# Engineering a nanobody against a DUF5615 domain-containing protein

The target is a bacterial DUF5615 domain-containing protein: MTLAFYMDEHIHKSITIGLRQRGIDVITVQEDNYTGKADPIILERATELQRVIFTQDEDFLVLANRFQAQGIYFTGVIFAHQQDVTVGNCIRDLELIAQVCEPQDCMNCVQYLPL

Starting nanobody, numbered sequentially rather than by an antibody scheme: QVQLVETGGGLVQPGGSLRLSCTASGFTFSDSQMNWVRQAPGKGLEWLSGILPYSGTTSYADSVKGRFTISRDNAKNTLYLQMNSLQPDDTAVYFCARSNTYSIRPSIEDMDYWGQGTQVTVSS

Here is the predicted structure of the unmutated complex.
């Protein structure tokens, strides 16, 4: 299976557009009609959809750590602190992850951008 | 130290109803997908129903859809199965199980914590 992403609500739409222009399978929380849902619901939904989350919300780091400690499977979280990245850096790094990682490489893991 | 304890099984006449309960300890119930699975005499394990912890989305096997209702109370760490219109082929041991993933159709292999089961017998 190829890696697919689930973009958190506040991710700049230029990142989503840029990834799609590169043929990467991406949907957003907004397109899925999950706008305004709490972070645990978003993580639950991403796992249901078999998509790795891209987020700038540190609450997902707390959730991921909790799931790791409890042995609960999740598809993976890719986190970028807003001040540490640009739109271009996010597109480049997410494309690289999609090229080199299989879904099971991201499973139950947190990855940080920039790479 | 993980414990899942099912109660509410018993003997019931065809067309009758039962409500099963499962109390959980030793893991974070409110983060966990919970499921009901049954094993009829001489048969394999059959997944019946699951409920996601955050959205509360429920799912059902075709064999029980419309007759069984799964629910949960996270404050009490308790999972429920309301079983209506019971038939003799619903006779089985019913297990409460946690899956280690979130899926509307989990496989039996995803169940990492199991209760001991409660017997349900539907007979004239």
């Amino acid at each position: 299976m190829t890696l697919a992403f689930y973009m958190d609500e506040h991710i700049h739409k230029s990142i989503t557009i840029g990834l799609r222009q590169r043929g990467i399978d991406v949907i957003t929380v907004q397109e899925d009609n999950y706008t305004g849902k709490a972070d645990p619901i978003i993580l639950e939904r991403a796992t249901e959809l078999q998509r790795v989350i891209f987020t700038q919300d540190e609450d997902f780091l707390v959730l991921a750590n909790r799931f790791q400690a409890q042995g609960i499977y999740f598809t993976g979280v890719i986190f970028a602190h807003q001040q540490d990245v640009t739109v271009g850096n996010c597109i480049r790094d997410l494309e690289l992850i999609a090229q080199v990682c299989e879904p099971q490489d991201c499973m139950n893991c947190v990855q940080y951008l920039p790479l | 130290q993980v414990q899942l304890v099912e109660t509410g099984g018993g003997l019931v006449q065809p067309g009758g109803s039962l409500r099963l309960s499962c109390t959980a300890s030793g893991f974070t119930f409110s983060d966990s997908q919970m499921n009901w699975v049954r094993q009829a005499p001489g048969k394999g394990l059959e997944w019946l129903s699951g409920i996601l912890p955050y959205s509360g989305t429920t799912s059902y096997a075709d064999s029980v859809k419309g007759r069984f209702t799964i629910s949960r109370d996270n404050a009490k760490n308790t999972l429920y199965l309301q079983m209506n219109s019971l038939q003799p082929d619903d006779t089985a041991v019913y297990f409460c199980a946690r899956s280690n993933t979130y899926s509307i159709r989990p496989s039996i292999e995803d169940m990492d914590y199991w209760g001991q089961g409660t017997q349900v017998t539907v007979s004239s």

All structures and outcomes here are computed predictions, not measurements.

## The CDR1 salt bridge and CDR3 packing

Trial 1. For binding to the target, D31S is predicted to be harmful relative to the starting design, which is the current lead. Binder Asp31 forms a salt bridge with target Arg66. Serine has no charge to offer the arginine, which may be why the variant finds no reliable binding mode.

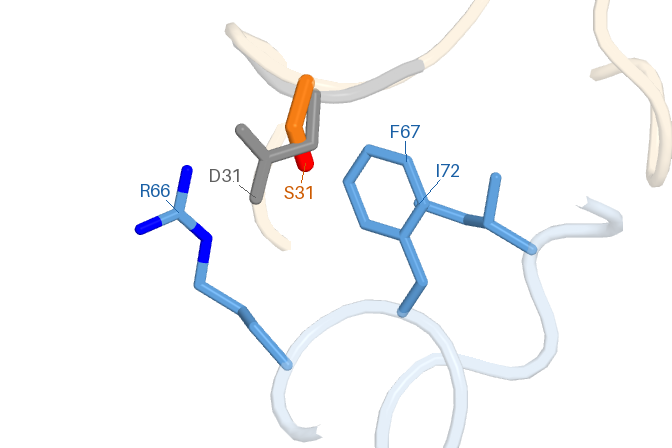
D31S overlaid on the earlier pose, with the old side chain gray, the new one orange, and target Arg66, Phe67 and Ile72 blue. These views use one predicted model apiece and draw its polar contacts as dashes; some don't hold up in repeat predictions, and the text doesn't count them.

Trial 2. D31E is flagged by the prediction as probably looser than the current lead. Glutamate keeps the negative charge, yet the complex becomes uncertain. Its extra methylene may misplace the carboxylate relative to target Arg66, suggesting that reach matters as well as charge.

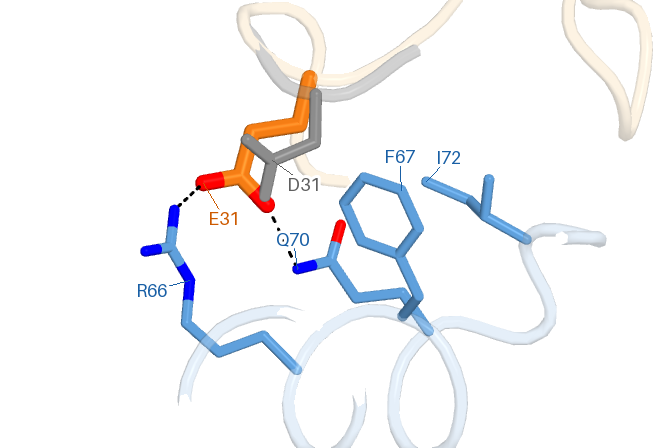
D31E beside target Arg66, Phe67, Gln70 and Ile72.

Trial 3. The D31W variant, modelled with the target, is seemingly a weaker binder. A bulky, neutral indole replaces the salt-bridging carboxylate, and no dependable arrangement emerges. Added hydrophobic surface apparently cannot stand in for the charge pair.

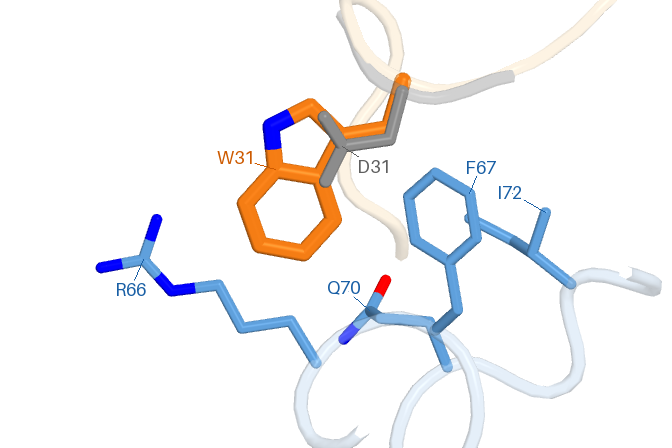
D31W with target Arg66, Phe67, Gln70 and Ile72.

Trial 4. T101M is classed as reducing predicted affinity. Binder Thr101 rests against target Tyr73, whereas the methionine variant cannot be placed with confidence. A long, flexible side chain may support this loop less well than compact, branched threonine.

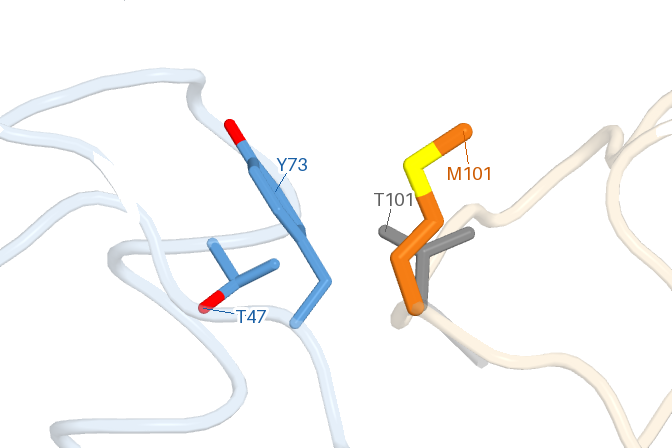
T101M overlaid on the earlier pose, near target Thr47 and Tyr73.

Trial 5. Consider D31G, which is expected to worsen binding. Glycine removes the side chain that pairs with target Arg66 and makes the backbone more flexible. Either effect could account for the poorly defined complex.

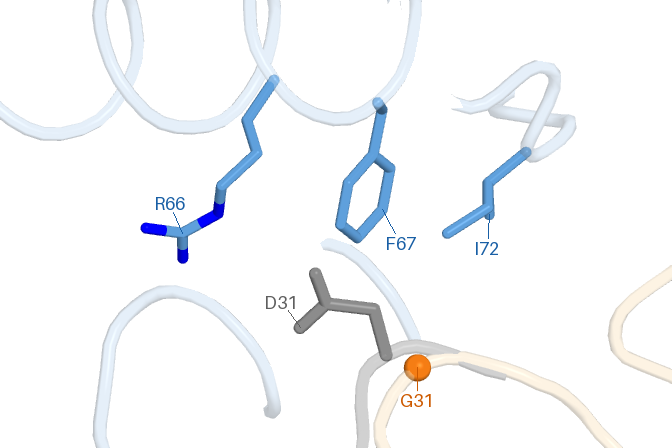
D31G near target Arg66, Phe67 and Ile72.

Trial 6. For target binding, T101W is computed to be detrimental. Tryptophan could in principle stack on target Tyr73, which the threonine touches, but no convincing complex results. The ring may be too large for this position.

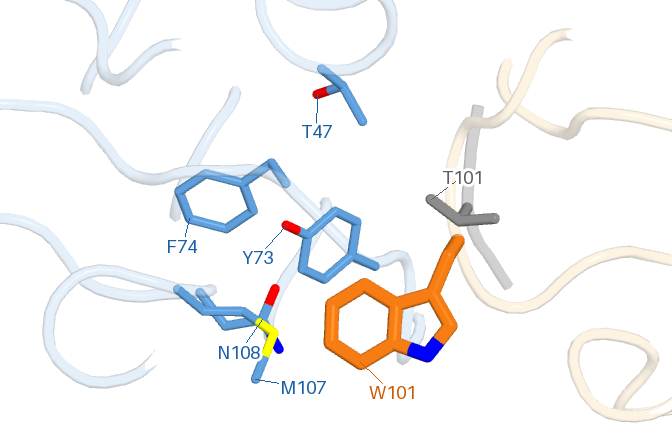
T101W laid onto the earlier pose, with target Thr47, Tyr73, Phe74, Met107 and Asn108.

## CDR2 and its neighbouring loops

Trial 7. The prediction marks Y54W as probably looser than the current lead. Binder Tyr54 nestles against target Pro40, Ile41, Glu44 and Phe67, and its backbone hydrogen-bonds to Glu44. With tryptophan the placement becomes unreliable, perhaps because the fused rings fit this largely nonpolar patch poorly.

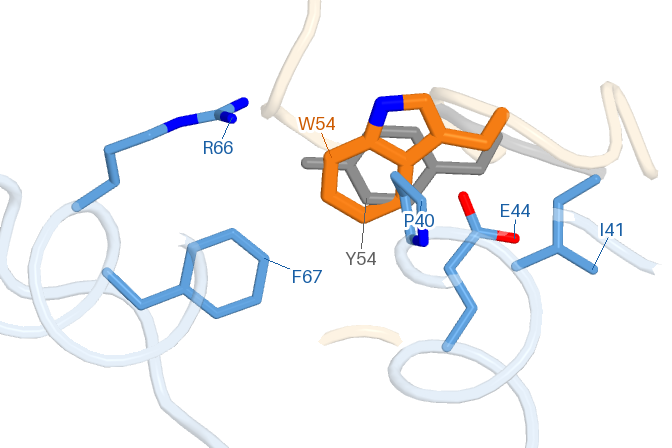
Y54W among target Pro40, Ile41, Glu44, Arg66 and Phe67.

Trial 8. Modelled in the complex, the S55V variant appears to bind more weakly. Binder Ser55 hydrogen-bonds to target Glu44 through both backbone and side chain. Valine lacks the hydroxyl and would put methyl groups near a carboxylate, a plausible reason why no clear binding mode survives.

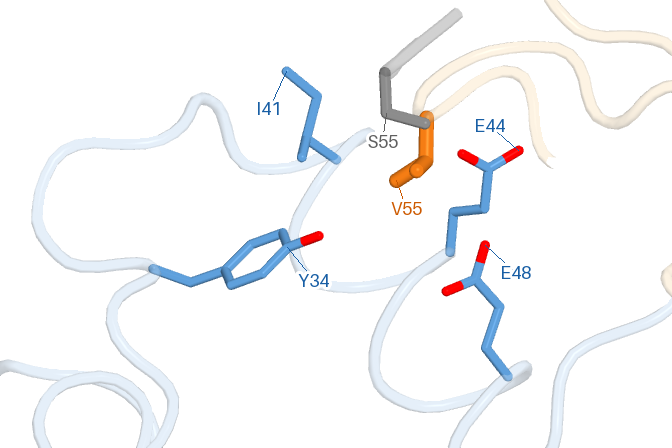
S55V with target Tyr34, Ile41, Glu44 and Glu48.

Trial 9. The computed classification of T101L is affinity-reducing. Leucine is more hydrophobic than the threonine lying against target Tyr73, yet it leaves the nanobody's position in doubt. As with methionine and tryptophan, extra bulk or the missing hydroxyl may be responsible.

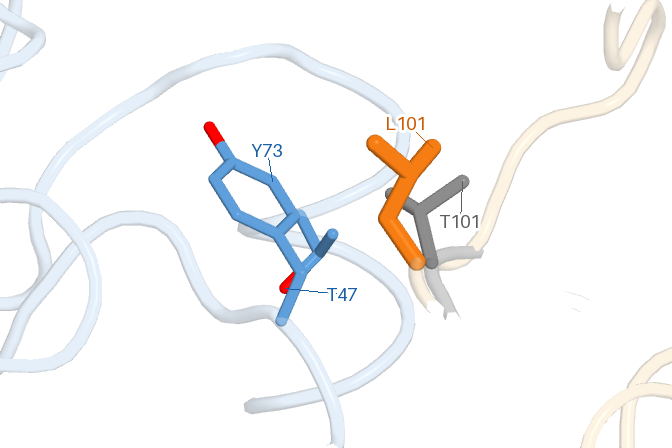
T101L superimposed on the earlier pose, beside target Thr47 and Tyr73.

Trial 10. Consider Q33L, which tends to worsen predicted binding. Binder Gln33, in CDR1, makes no consistent contact with the target, and the variant yields no trustworthy complex. The contacts do not explain this result.

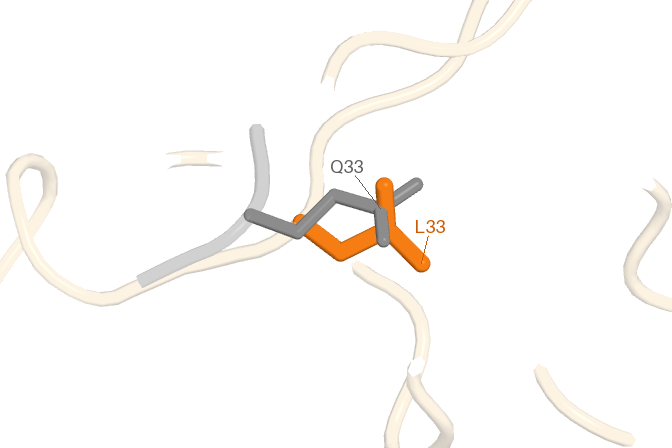
Q33L, with no target residue close enough to draw.

Trial 11. For binding to the target, Y54F is predicted to be highly beneficial, and the variant becomes the current lead. Binder Phe54 retains the packing against target Pro40, Ile41, Glu44 and Phe67 and the backbone bond to Glu44. Elsewhere, binder Thr28 loses its backbone hydrogen bond to target Gln70.

The contacts alone do not account for so large a gain. One inference is that the patch suits a single aromatic ring but offers the tyrosine hydroxyl no partner, so phenylalanine avoids the cost of stripping water from a polar group.

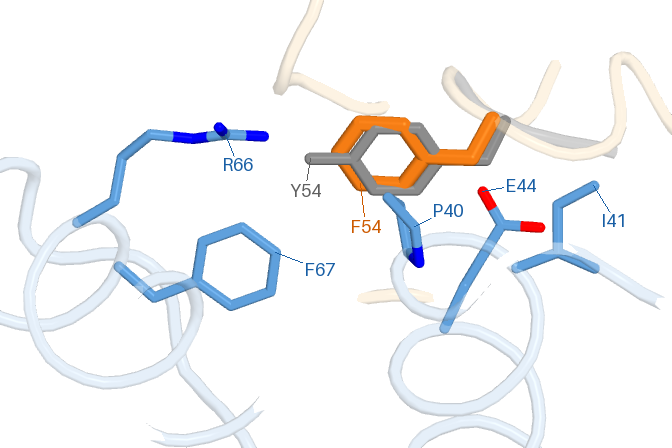
Y54F among target Pro40, Ile41, Glu44, Arg66 and Phe67.

## Around target Tyr73 and Glu44

Trial 12. T101E is flagged as probably looser in the model than the current lead, which now carries Y54F. Glutamate still lies against target Tyr73, so no lost contact explains the decline. Holding a charge against the ring without a compensating partner may be costly.

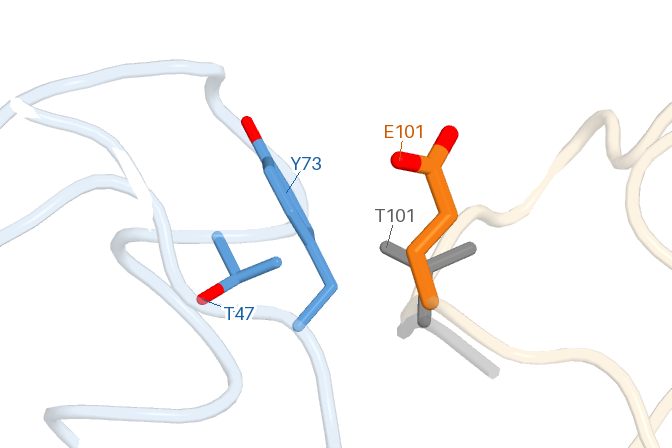
T101E near target Thr47 and Tyr73.

Trial 13. The T101L variant, now modelled on the Y54F background, is seemingly a far weaker binder. Threonine's contact with target Tyr73 again gives way to an uncertain complex. The improvement in CDR2 apparently does not make CDR3 tolerant of leucine here.

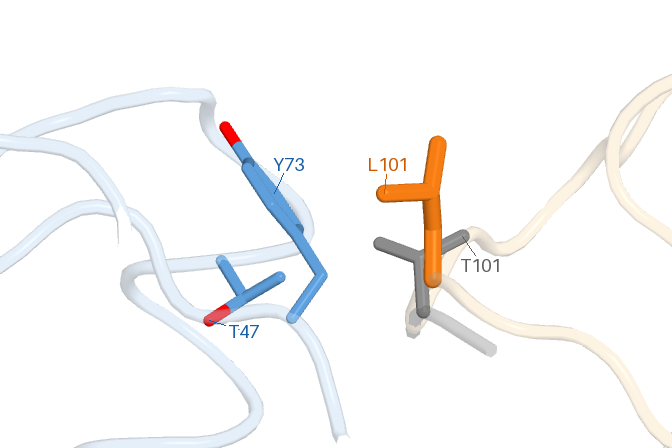
T101L overlaid on the earlier pose, with target Thr47 and Tyr73.

Trial 14. P53A is classed as lowering predicted affinity. Binder Pro53 only grazes target Glu44, whereas alanine, which has the backbone NH that proline lacks, hydrogen-bonds to it.

CDR3 contacts also shift. Binder Asn100 gains hydrogen bonds to the backbones of target Gly71 and Tyr73 but loses its backbone-to-backbone bond with Tyr73. Binder Thr101 leaves that tyrosine, and binder Tyr102 trades packing against target Glu44 for Gln50. Proline's rigidity may preserve an overall fit that is worth more than the new bonds.

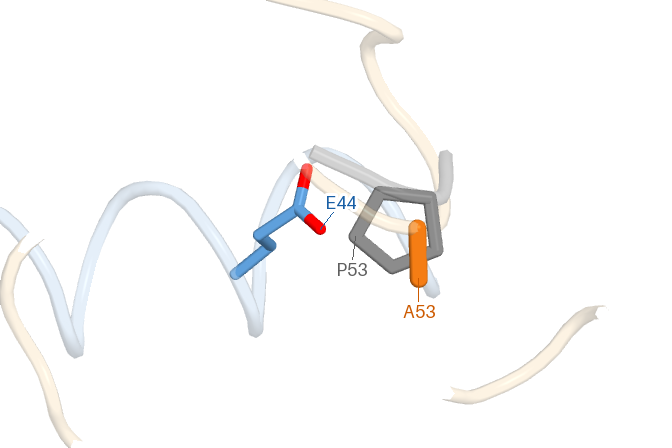
P53A beside target Glu44.

Trial 15. Consider L52T, which is expected to weaken binding. In the current lead, binder Leu52 leans on target Glu44 and Glu48. Threonine keeps the Glu44 contact and adds a hydrogen bond to it, but no longer reaches Glu48. A polar bond that competes with water may not repay the lost packing.

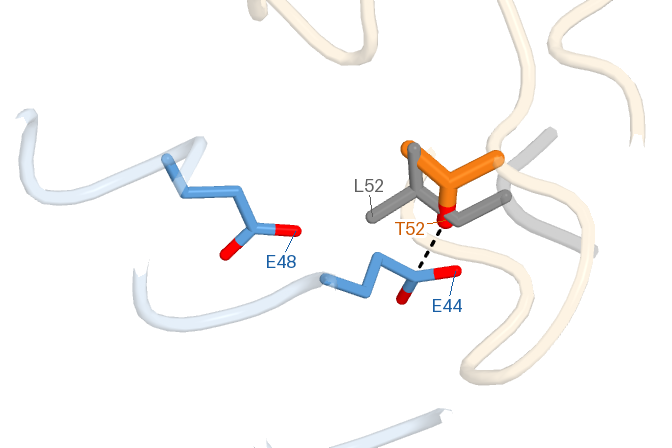
L52T with target Glu44 and Glu48.

Trial 16. For target binding, N100R is predicted to be beneficial, making Y54F+N100R the current lead. Like asparagine, binder Arg100 pairs its backbone with that of target Tyr73, but it also packs against that residue, while binder Thr101 ceases to. Arginine's long chain and flat, charged tip suit aromatic rings, which may explain the gain.

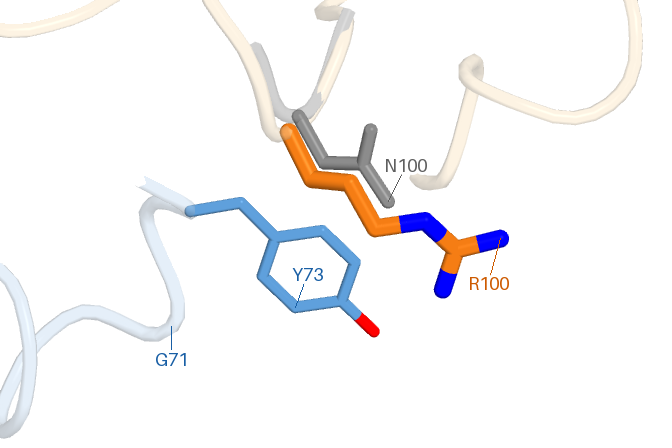
N100R beside target Gly71 and Tyr73.

## Along the target's helices

Trial 17. The prediction flags P53K as probably much looser than the current lead. Proline sits at the fringe of target Glu44, where lysine might seem able to form a salt bridge, yet no settled binding mode appears. Together with P53A, this suggests that proline's value lies in shaping the loop.

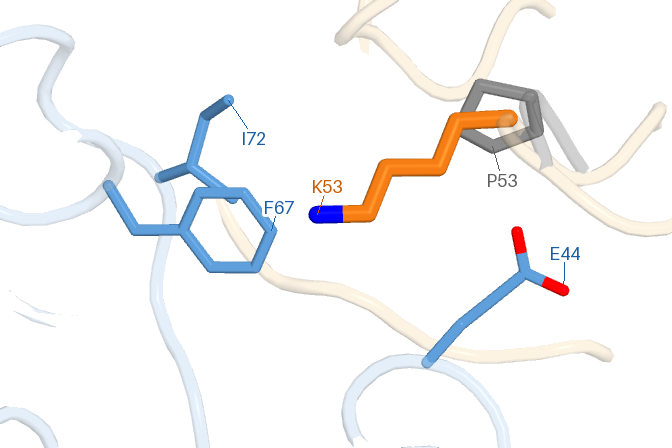
P53K laid onto the earlier pose, near target Glu44, Phe67 and Ile72.

Trial 18. The D31S variant, modelled on the Y54F+N100R background, appears to bind far more weakly. Binder Ser31 touches target Ile72, but the salt bridge to target Arg66 is gone. Binder Thr28 and Arg98 also lose their hydrogen bonds to target Gln70, and binder Leu52 parts from target Glu48. The salt bridge may therefore hold other contacts in register.

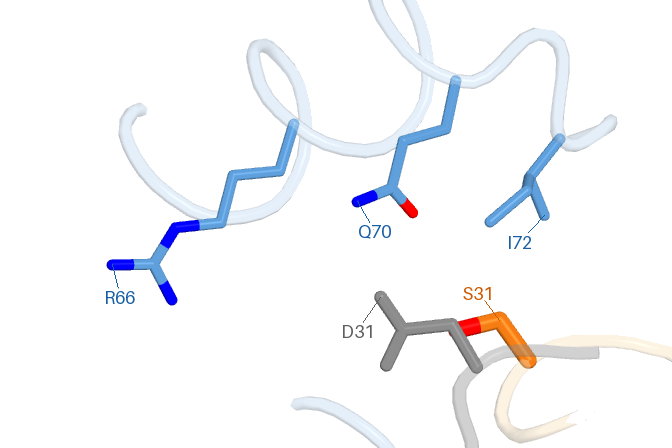
D31S with target Arg66, Gln70 and Ile72.

Trial 19. Y102F is classed as enhancing predicted affinity and joins the current lead. Binder Phe102, in CDR3, lies against target Glu44, Thr47, Phe67 and Ile72 just as tyrosine does, although binder Leu52 loses contact with target Glu48. As at position 54, the ring seems to do the work, and a hydroxyl may be a liability in partly nonpolar surroundings.

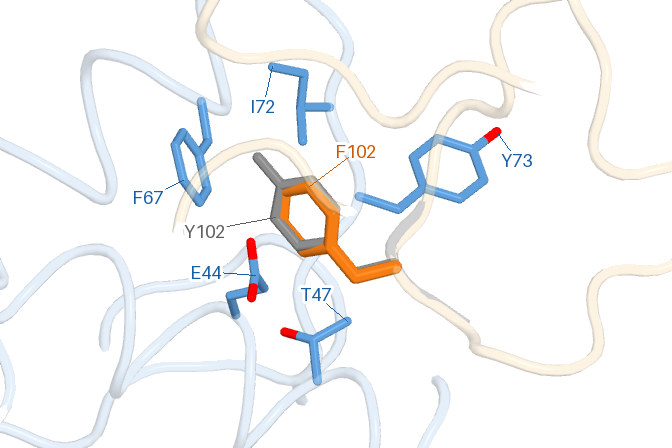
Y102F among target Glu44, Thr47, Phe67, Ile72 and Tyr73.

## The whole interface

The best design overall is Y54F+N100R+Y102F, predicted to bind far better than the starting nanobody and modelled with a confident interface.

Final sequence: QVQLVETGGGLVQPGGSLRLSCTASGFTFSDSQMNWVRQAPGKGLEWLSGILPFSGTTSYADSVKGRFTISRDNAKNTLYLQMNSLQPDDTAVYFCARSRTFSIRPSIEDMDYWGQGTQVTVSS

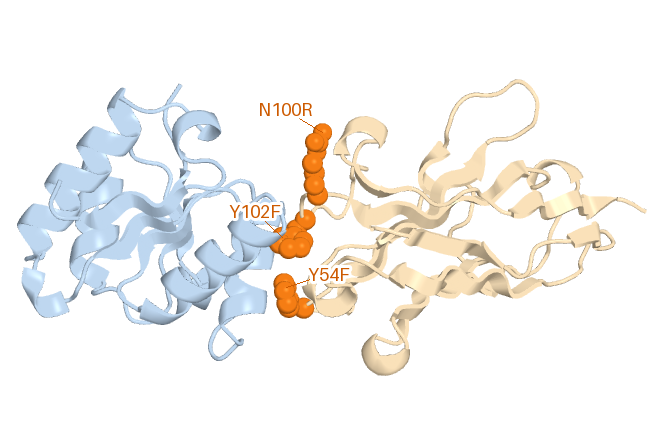
The final complex, with the target pale blue, the binder pale orange and the side chains changed by Y54F+N100R+Y102F as orange spheres.

The predictions favor phenylalanine at binder positions 54 and 102, where both rings meet target Glu44 and Phe67. They favor aspartate at 31, whose short acidic side chain pairs with target Arg66 and, in the final design, hydrogen-bonds to target Gln70. At 100 they favor arginine, which adds packing to a backbone bond with target Tyr73.

In support, binder Leu52 supplies nonpolar packing and Ser55 a small hydrogen-bonding side chain at target Glu44, while binder Thr28 and Arg98 bond to target Gln70. Binder Pro53 and Thr101 fare better than every replacement tried.

The predictions disfavor lengthening or neutralizing the acid at 31, placing tryptophan at 54, keeping the ring hydroxyls at 54 and 102, putting valine at 55 or leucine at 33, and enlarging residue 101. They also caution against gaining a hydrogen bond at the expense of existing packing, as at positions 52 and 53.